# Varying a minibinder against ribosomal protein uS8

The target, small ribosomal subunit protein uS8 from the Patescibacteria group: MYTIGDFLIQLKNSSKASKKAIEYPYSNAVFSIAKILEKEGFINKVSVSQEKNPPSPRHGGATARFAKASSRRARQGKKLLKIELKYNKNLPSISDIKLISKPSIHYYVSKNRMARSIQKNAVGIVSTNKGIMTIRDAQKQGIGGELICQIY

The starting minibinder, 72 residues long: SRIMRELRRLERRLRRARSVAEARRIRSRLFDVMGEVEDDEEDRRAKRQASRAFDAFYQFMLANGERDPYAQ

The two are predicted to dock like this:
Amino acid sequence: MYTIGDFLIQLKNSSKASKKAIEYPYSNAVFSIAKILEKEGFINKVSVSQEKNPPSPRHGGATARFAKASSRRARQGKKLLKIELKYNKNLPSISDIKLISKPSIHYYVSKNRMARSIQKNAVGIVSTNKGIMTIRDAQKQGIGGELICQIY
Amino acid sequence: SRIMRELRRLERRLRRARSVAEARRIRSRLFDVMGEVEDDEEDRRAKRQASRAFDAFYQFMLANGERDPYAQ
């Protein structure tokens, strides 16, 4: 149910297991977080792809054509994120991920208190009224947000 | 205080919201109001009040089939 939390846990575990890459279902929030991780140097690359092995349409007549046409939008709407994990000298670039806000815990941080809300060497990710961004970017925009996680 | 009164008003509006779009607008206003807080003591009080409103937003979104309320 909590997609962001599930993604971050999978990312943390896969990095610790020295996996080369992971795949995760696309969502706007997960993609935004993955792009931040790429920019900050925690992962090598994130890319978006369509379903790798789309279901074969049923062949053999008009019924198959109508069924294919009526349902193809739902199947082709599924996107995947491919995330290439990053390692420095055989150590994961991600040391840890600490989840802060959850369905039952909402942790707002103001623009003036954002930097002291996370560990010194961490990158904080916040959800704001202008989107998901780093604490640094939120400070530049003069806005606060709900602290999702910190990564170091 | 003015901040606390506004946060309570926004929570009441959120509990009466009729749509996802309305709820997201109220959440946006919550962030704006919290951004006006400068004093440490007011910040602590405002966070407690705002946390109730943010939870109401989250619960409203889940009840309306939104699986990822943090997405904009």
């Amino acid at each position: 149910m909590y997609t962001i939390g599930d993604f971050l846990i999978q990312l943390k575990n896969s990095s610790k297991a020295s996996k080369k890459a992971i795949e995760y279902p696309y969502s706007n929030a997960v993609f935004s977080i993955a792009k931040i991780l790429e920019k900050e140097g925690f992962i090598n690359k994130v890319s978006v792809s369509q379903e790798k092995n789309p279901p074969s349409p049923r062949h053999g007549g008009a019924t198959a054509r109508f069924a294919k046409a009526s349902s193809r939008r739902a199947r082709q709407g599924k996107k995947l994120l491919k995330i290439e994990l990053k390692y420095n000298k055989n150590l994961p670039s991600i040391s840890d991920i600490k989840l802060i806000s959850k369905p039952s815990i909402h942790y707002y941080v103001s623009k003036n208190r954002m930097a002291r809300s996370i560990q010194k060497n961490a990158v904080g990710i916040v959800s704001t009224n202008k989107g998901i961004m780093t604490i640094r970017d939120a400070q530049k925009q003069g806005i606060g947000g709900e602290l999702i996680c910190q990564i170091y | 205080s003015r901040i606390m009164r506004e946060l309570r008003r926004l929570e009441r509006r959120l509990r009466r919201a009729r749509s996802v779009a309305e709820a997201r607008r109220i959440r946006s206003r919550l962030f704006d109001v919290m951004g006006e807080v400068e004093d440490d003591e007011e910040d602590r009080r405002a966070k407690r009040q705002a946390s109730r409103a943010f939870d109401a937003f989250y619960q409203f979104m889940l009840a309306n089939g939104e699986r990822d309320p943090y997405a904009q």

The site centered on target Y108, H106, the stretch from S127 to N129, and E146, which met the binder's second and third helices. Target R113 and R116 faced a run of acidic binder residues, while target Y2, I4 and A29 met the binder's C-terminal loop.

All structures and changes in binding described here were computed, not measured. Each mutant was made from, and compared with, the best design so far, called the incumbent. Every replacement was in the binder.

## 1. R27A and D39N

Binder R27, in helix 2, hydrogen-bonded to target S127 and formed a salt bridge with target E146. Binder D39, in a loop, only grazed target R113. According to the model, R27A with D39N likely diminished binding greatly.

The mutant could not be placed reliably on the target. Alanine can supply neither of the arginine's interactions, a plausible cause, although the two replacements were not separated. The starting design stayed the incumbent.

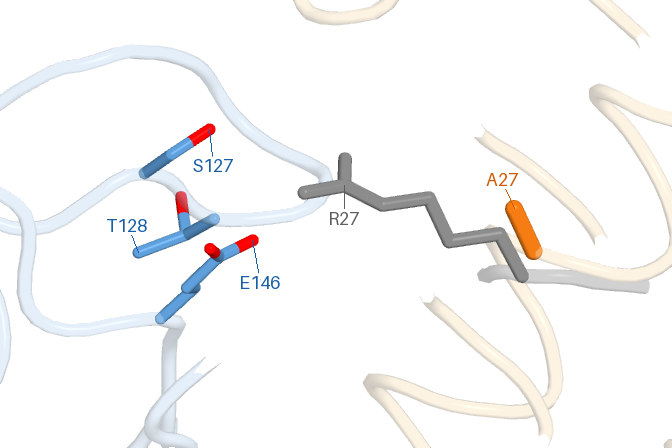
Binder R27A near target S127, T128 and E146, with the old side chain gray, the new one orange and target residues blue. Dashes in these pictures mark polar contacts in a single prediction; a bond that most other predictions lack is treated as absent in the text.

## 2. D43E and Y70D

Binder D43, in helix 3, formed a salt bridge with target R113. Binder Y70, in the terminal loop, lay against target Y2, I4, S127 and E146, with hydrogen bonds to S127 and E146. The prediction was that D43E with Y70D made the binder hold the target about as well as before, and neither was kept.

E43 retained the salt bridge and added a hydrogen bond to target S110. D70 bonded to target S127 and the M1 backbone, but brought a negative charge close to target E146. Elsewhere, binder D68 gained contact with target S27 and N28, while binder D40 lost its bridge to target R116. Gains and losses may have cancelled.

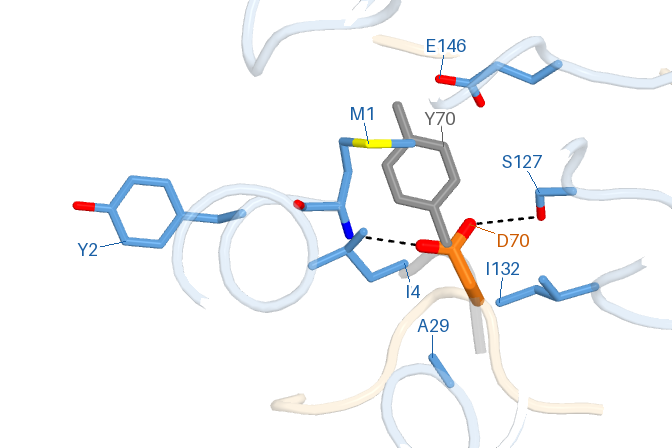
Binder Y70D among target M1, Y2, I4, S127 and E146.

## 3. G35F

Binder G35, in helix 2, made only glancing contact with target Y108. With G35F, the binder was expected to bind far less tightly, and the replacement was dropped.

No dependable model of the complex emerged. A rigid phenyl ring may have been hard to accommodate where the helix passed target Y108.

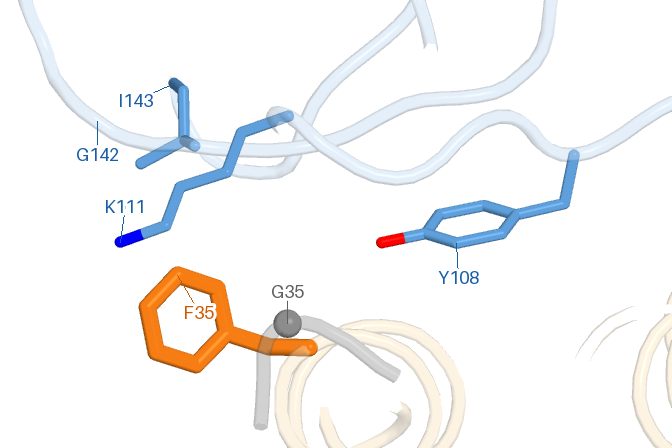
Binder G35F beside target Y108, K111, G142 and I143.

## 4. M34I and Y70N

Binder M34, in helix 2, rested on target Y108, while binder Y70 spanned target Y2, I4, S127 and E146. With M34I and Y70N, the design ranked far below the incumbent in predicted binding and was set aside.

Its position on the target became uncertain. Branched isoleucine may have fitted the tyrosine ring less well than flexible methionine, and asparagine offered little packing surface. The earlier tolerance of Y70D cast some suspicion on M34I, without isolating it.

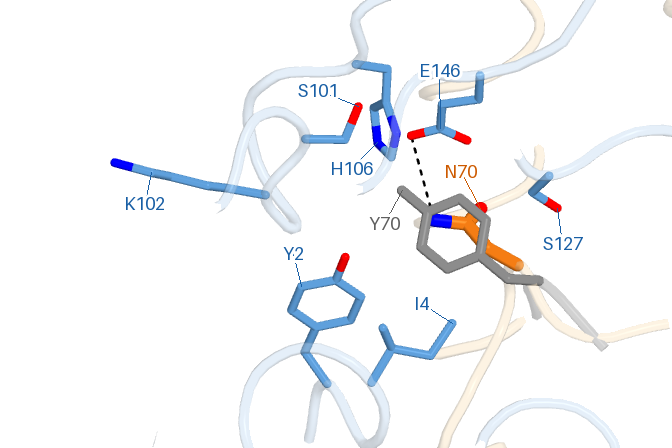
Binder Y70N near target Y2, I4, H106, S127 and E146.

## 5. F31T

Binder F31, in helix 2, nestled against target Y108, T128, N129 and G145. The F31T variant was predicted to be a much weaker binder than the incumbent, which stayed in place.

The model found no convincing bound arrangement. Threonine is short and polar, and probably could not fill the space that the ring had occupied at the center of the site.

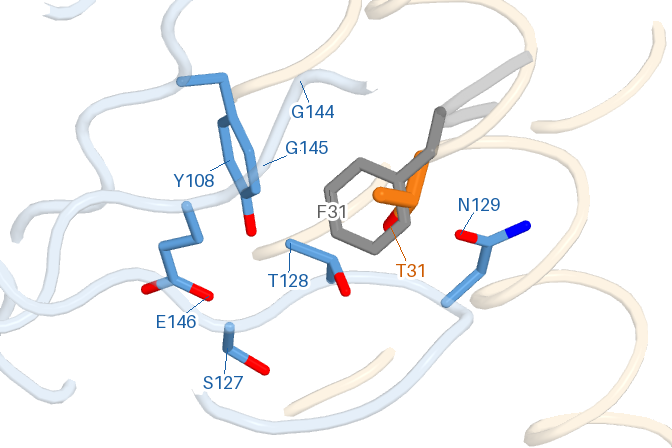
Binder F31T facing target Y108, T128, N129 and G145.

## 6. F31N and F54N

Binder F31 sat between target Y108 and the T128–N129 segment, and binder F54, in helix 3, leaned on target H106 and Y108. When the binder took on F31N and F54N, its modelled engagement with the target was severely impaired. Neither was kept.

No trustworthy complex was obtained. Small amides likely could not stand in for the aromatic surface around target Y108, though the share due to F54N remained unknown.

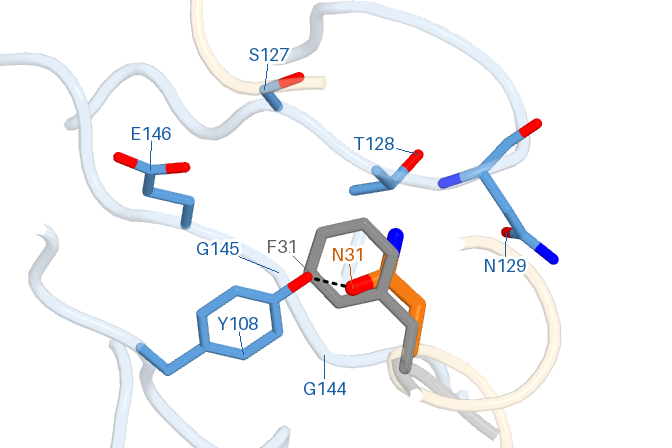
Binder F31N with target Y108, T128, N129 and G145.

## 7. R27L

Binder R27 linked helix 2 to target S127 and E146. From what the model showed, R27L likely reduced binding sharply, so arginine stayed.

The binder again lacked a reliable placement. Leucine suits a helix and has nonpolar bulk, but its side chain carries no charge and donates no hydrogen bonds. This lone replacement suggested that arginine's charged tip mattered, consistent with mutant 1.

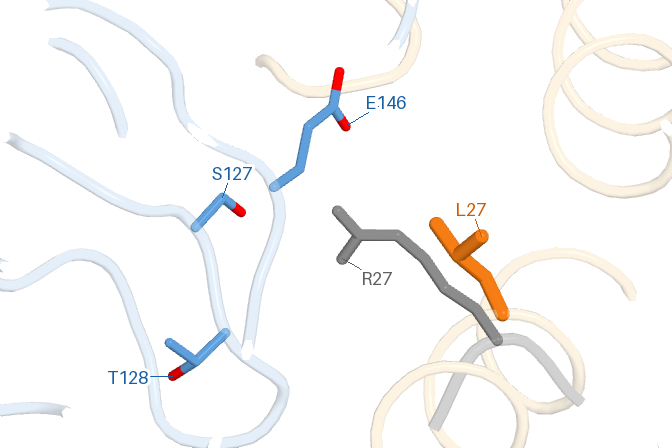
Binder R27L opposite target S127, T128 and E146.

## 8. E38W and D43Q

Binder E38, in the loop between helices 2 and 3, hydrogen-bonded through its backbone to target R113, the salt-bridge partner of binder D43. The computed verdict was that E38W with D43Q made the design bind worse, and both were discarded.

The new contacts were too uncertain to read. Both replacements removed negative charge beside a basic patch, which may have weakened the attraction, and tryptophan may also have disturbed the loop.

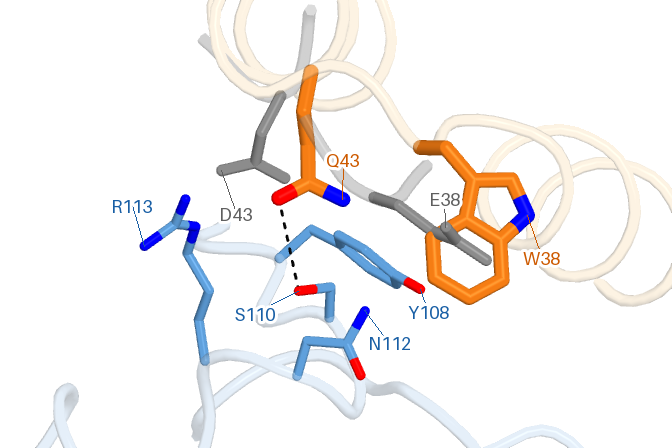
Binder D43Q and E38W near target Y108, S110, N112 and R113.

## 9. K47Q and R67E

Binder K47, in helix 3, just brushed target Y108, and binder R67, in the terminal loop, scarcely reached target M1 and T3. With K47Q and R67E, the binder was expected to bind more tightly. This mutant became the incumbent.

Q47 hydrogen-bonded to the backbone of target Y108, a pairing that suits a neutral amide beside a strand. E67 made only faint contact with target T3 and Y26, but neighboring binder D68 settled against target S27 and N28. Either change could have supplied the gain.

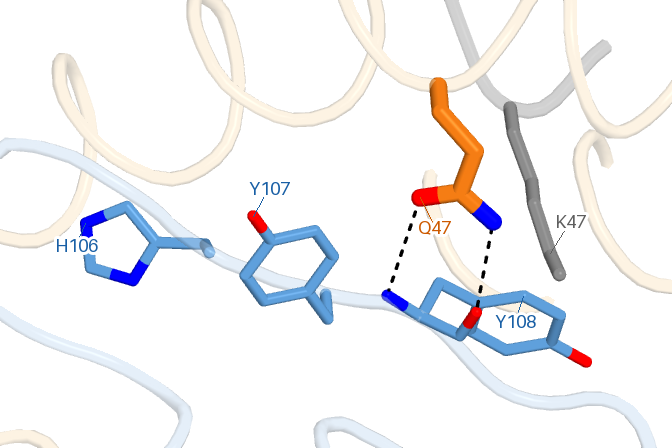
Binder K47Q alongside target H106, Y107 and Y108.

## 10. S51N and Y70D

Binder S51, in helix 3, hydrogen-bonded to the backbone of target H106. Binder Y70 now touched target I4 and bonded to target H106, S127 and E146. With S51N and Y70D, predicted binding ranked far below that of the incumbent, and the pair was dropped.

The binder shifted on the target. N51 met target Y107 and Y108, bonding to the latter's backbone, while D70 sat near the like charge of target E146. Despite new contacts around target R113, binder S28 lost its bond to target N129, and binder F54 left target H106. Since Y70D had been tolerated in mutant 2, the larger residue at position 51 may have driven the shift, although the backgrounds differed.

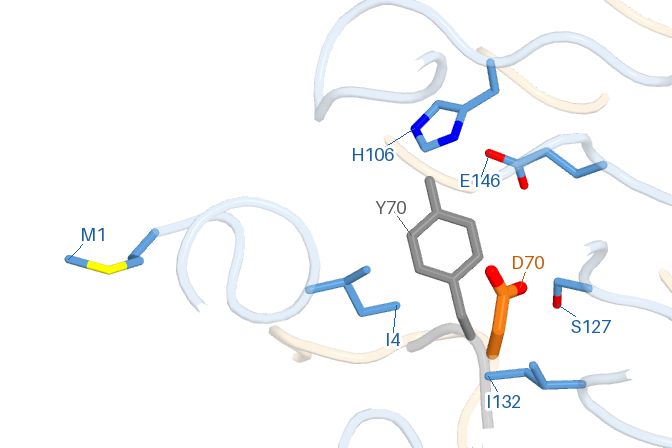
Binder Y70D near target M1, I4, H106, S127 and E146.

## 11. F31T

In the incumbent carrying Q47 and E67, binder F31 still lay against target Y108, T128, N129 and G145. The F31T variant was again computed to be a far weaker binder and was rejected.

No credible complex resulted. The gains elsewhere apparently could not compensate for the missing ring.

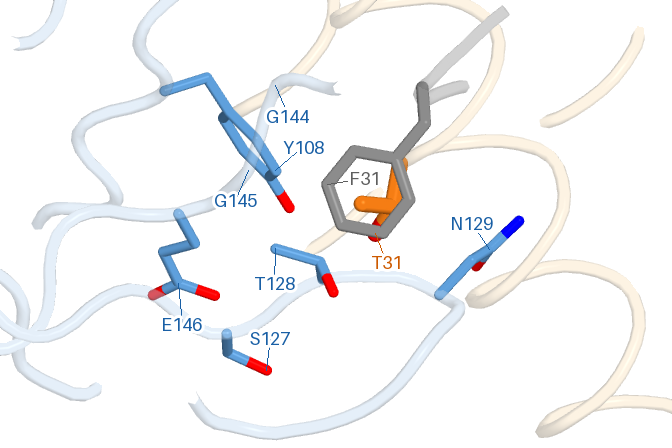
Binder F31T beside target Y108, T128, N129 and G145.

## 12. L30A

Binder L30, in helix 2, had no consistent contact with the target. When the binder took on L30A, its predicted engagement was enhanced, and the replacement joined the incumbent.

A30 made no steady contact either, so the effect was presumably indirect. The salt bridge from binder R27 to target E146, seen at the start but not in the preceding incumbent, reappeared, and the backbone of binder D39 bonded to target R113. A smaller side chain may have let the helices settle differently.

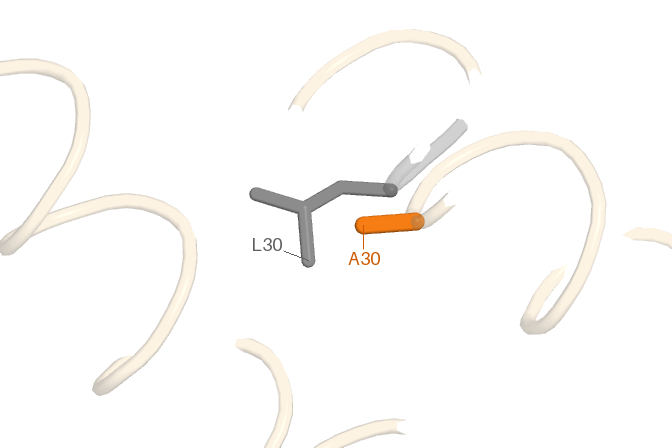
Binder L30A, with no target residue close enough to be drawn.

## 13. R27A and E38Q

Binder R27 held target S127 and E146, and the backbone of binder E38 bonded to target R113. By the model's account, R27A with E38Q likely diminished binding greatly. The incumbent was unchanged.

The mutant's placement was unreliable. Glutamine could in principle keep a backbone bond, so the lost arginine was the likelier cause, as mutant 7 also suggested.

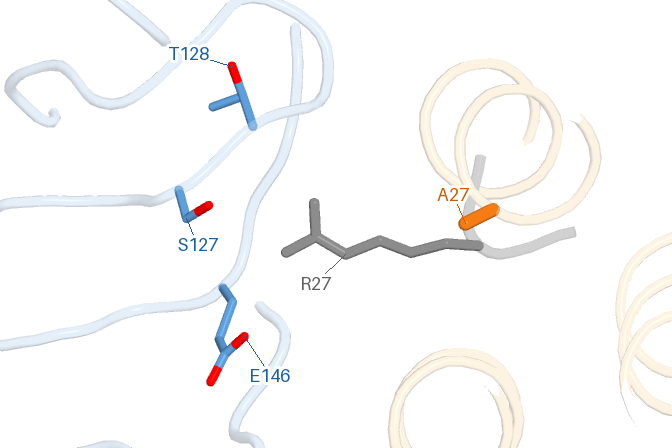
Binder R27A next to target S127, T128 and E146.

## 14. D40P and Q47N

Binder D40, at the start of helix 3, formed salt bridges with target R113 and R116. Binder Q47 rested on target Y107 and bonded to the target Y108 backbone. The prediction was that D40P with Q47N made binding worse, so neither was carried forward.

N47 kept the backbone bond, but P40 hardly reached target R113. The backbones of binder V37 and D39 also lost their bonds to that arginine, and binder F31 lost contact with target G145. This pointed toward proline, which is uncharged and constrains the backbone, without clearing Q47N.

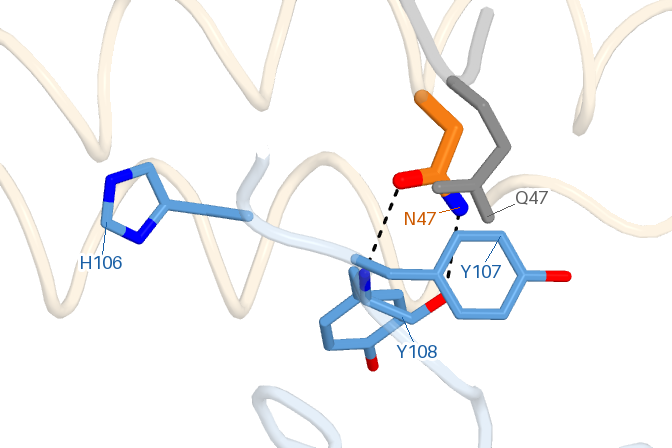
Binder Q47N beside target H106, Y107 and Y108.

## 15. G35E and Q72Y

Binder G35 only skimmed target Y108, and binder Q72, the last residue, lay against target N129. With G35E and Q72Y, the binder was expected to bind more tightly. Both entered the incumbent.

E35 stretched along target Y108 and S110, hydrogen-bonding to Y108 and to the target K111 backbone. Y72 kept the contact with target N129, and binder F31 and F54 both gained contact with target E146. The new bonds suggested a role for E35, though it was never tested alone. Unlike the phenylalanine of mutant 3, glutamate could bend and accept hydrogen bonds.

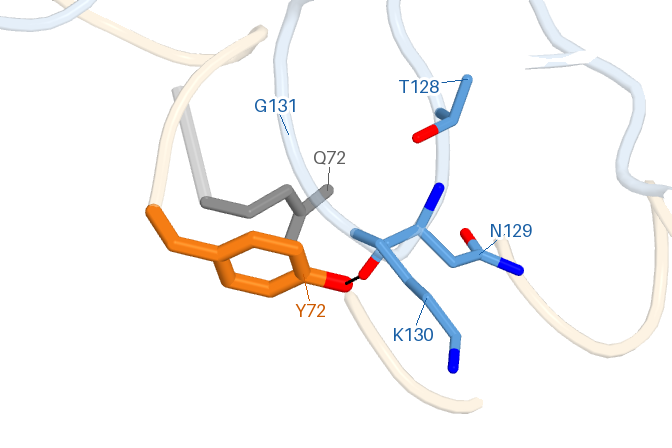
Binder Q72Y near target T128, N129, K130 and G131.

## 16. Q47R and D68E

Binder Q47 engaged target Y107 and the Y108 backbone. Binder D68 lay along target S27, N28 and A29, bonding to the backbones of N28 and A29. With Q47R and D68E, the design ranked about level with the incumbent in predicted binding and did not replace it.

R47 rested on target Y107 and hydrogen-bonded to it, while E68 bonded to the backbones of target T3 and I4. Each seemed to have traded its polar contacts for others of similar worth.

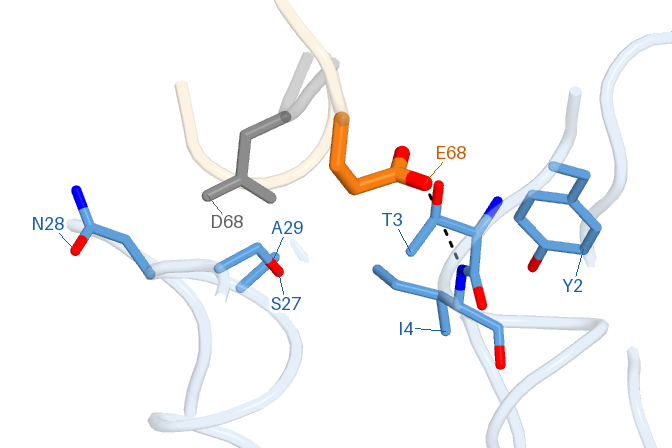
Binder D68E among target T3, I4, S27, N28 and A29.

## The final design and what the target favored

Mutant 15 was the best overall: SRIMRELRRLERRLRRARSVAEARRIRSRAFDVMEEVEDDEEDRRAQRQASRAFDAFYQFMLANGEEDPYAY

It carried L30A, G35E, K47Q, R67E and Q72Y, had a confidently modelled interface, and was predicted to bind far better than the start.

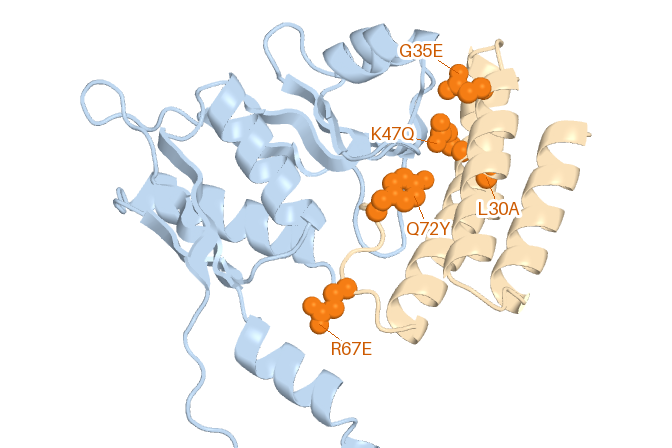
The whole final complex, with the target pale blue, the binder pale orange and side chains that differ from the start as orange spheres.

The predictions most clearly favored arginine at binder position 27, facing target S127 and E146, and an aromatic ring at 31, against target Y108. Binder M34 and F54 completed that nonpolar cluster, and acidic residues at 40 and 43 suited the patch around target R113 and R116, though the evidence for these came from paired replacements.

Around this core, the favored design had a small residue at binder position 30, a flexible hydrogen-bond acceptor at 35, a polar side chain reaching the target strand from 47, and a compact serine at 51. The terminal loop appeared more adaptable, although no mutant lacking Y70 improved predicted binding. The predictions argued against removing R27, shrinking F31 or placing phenylalanine at 35 and, more tentatively, against stripping negative charge from the residues facing the target's arginines.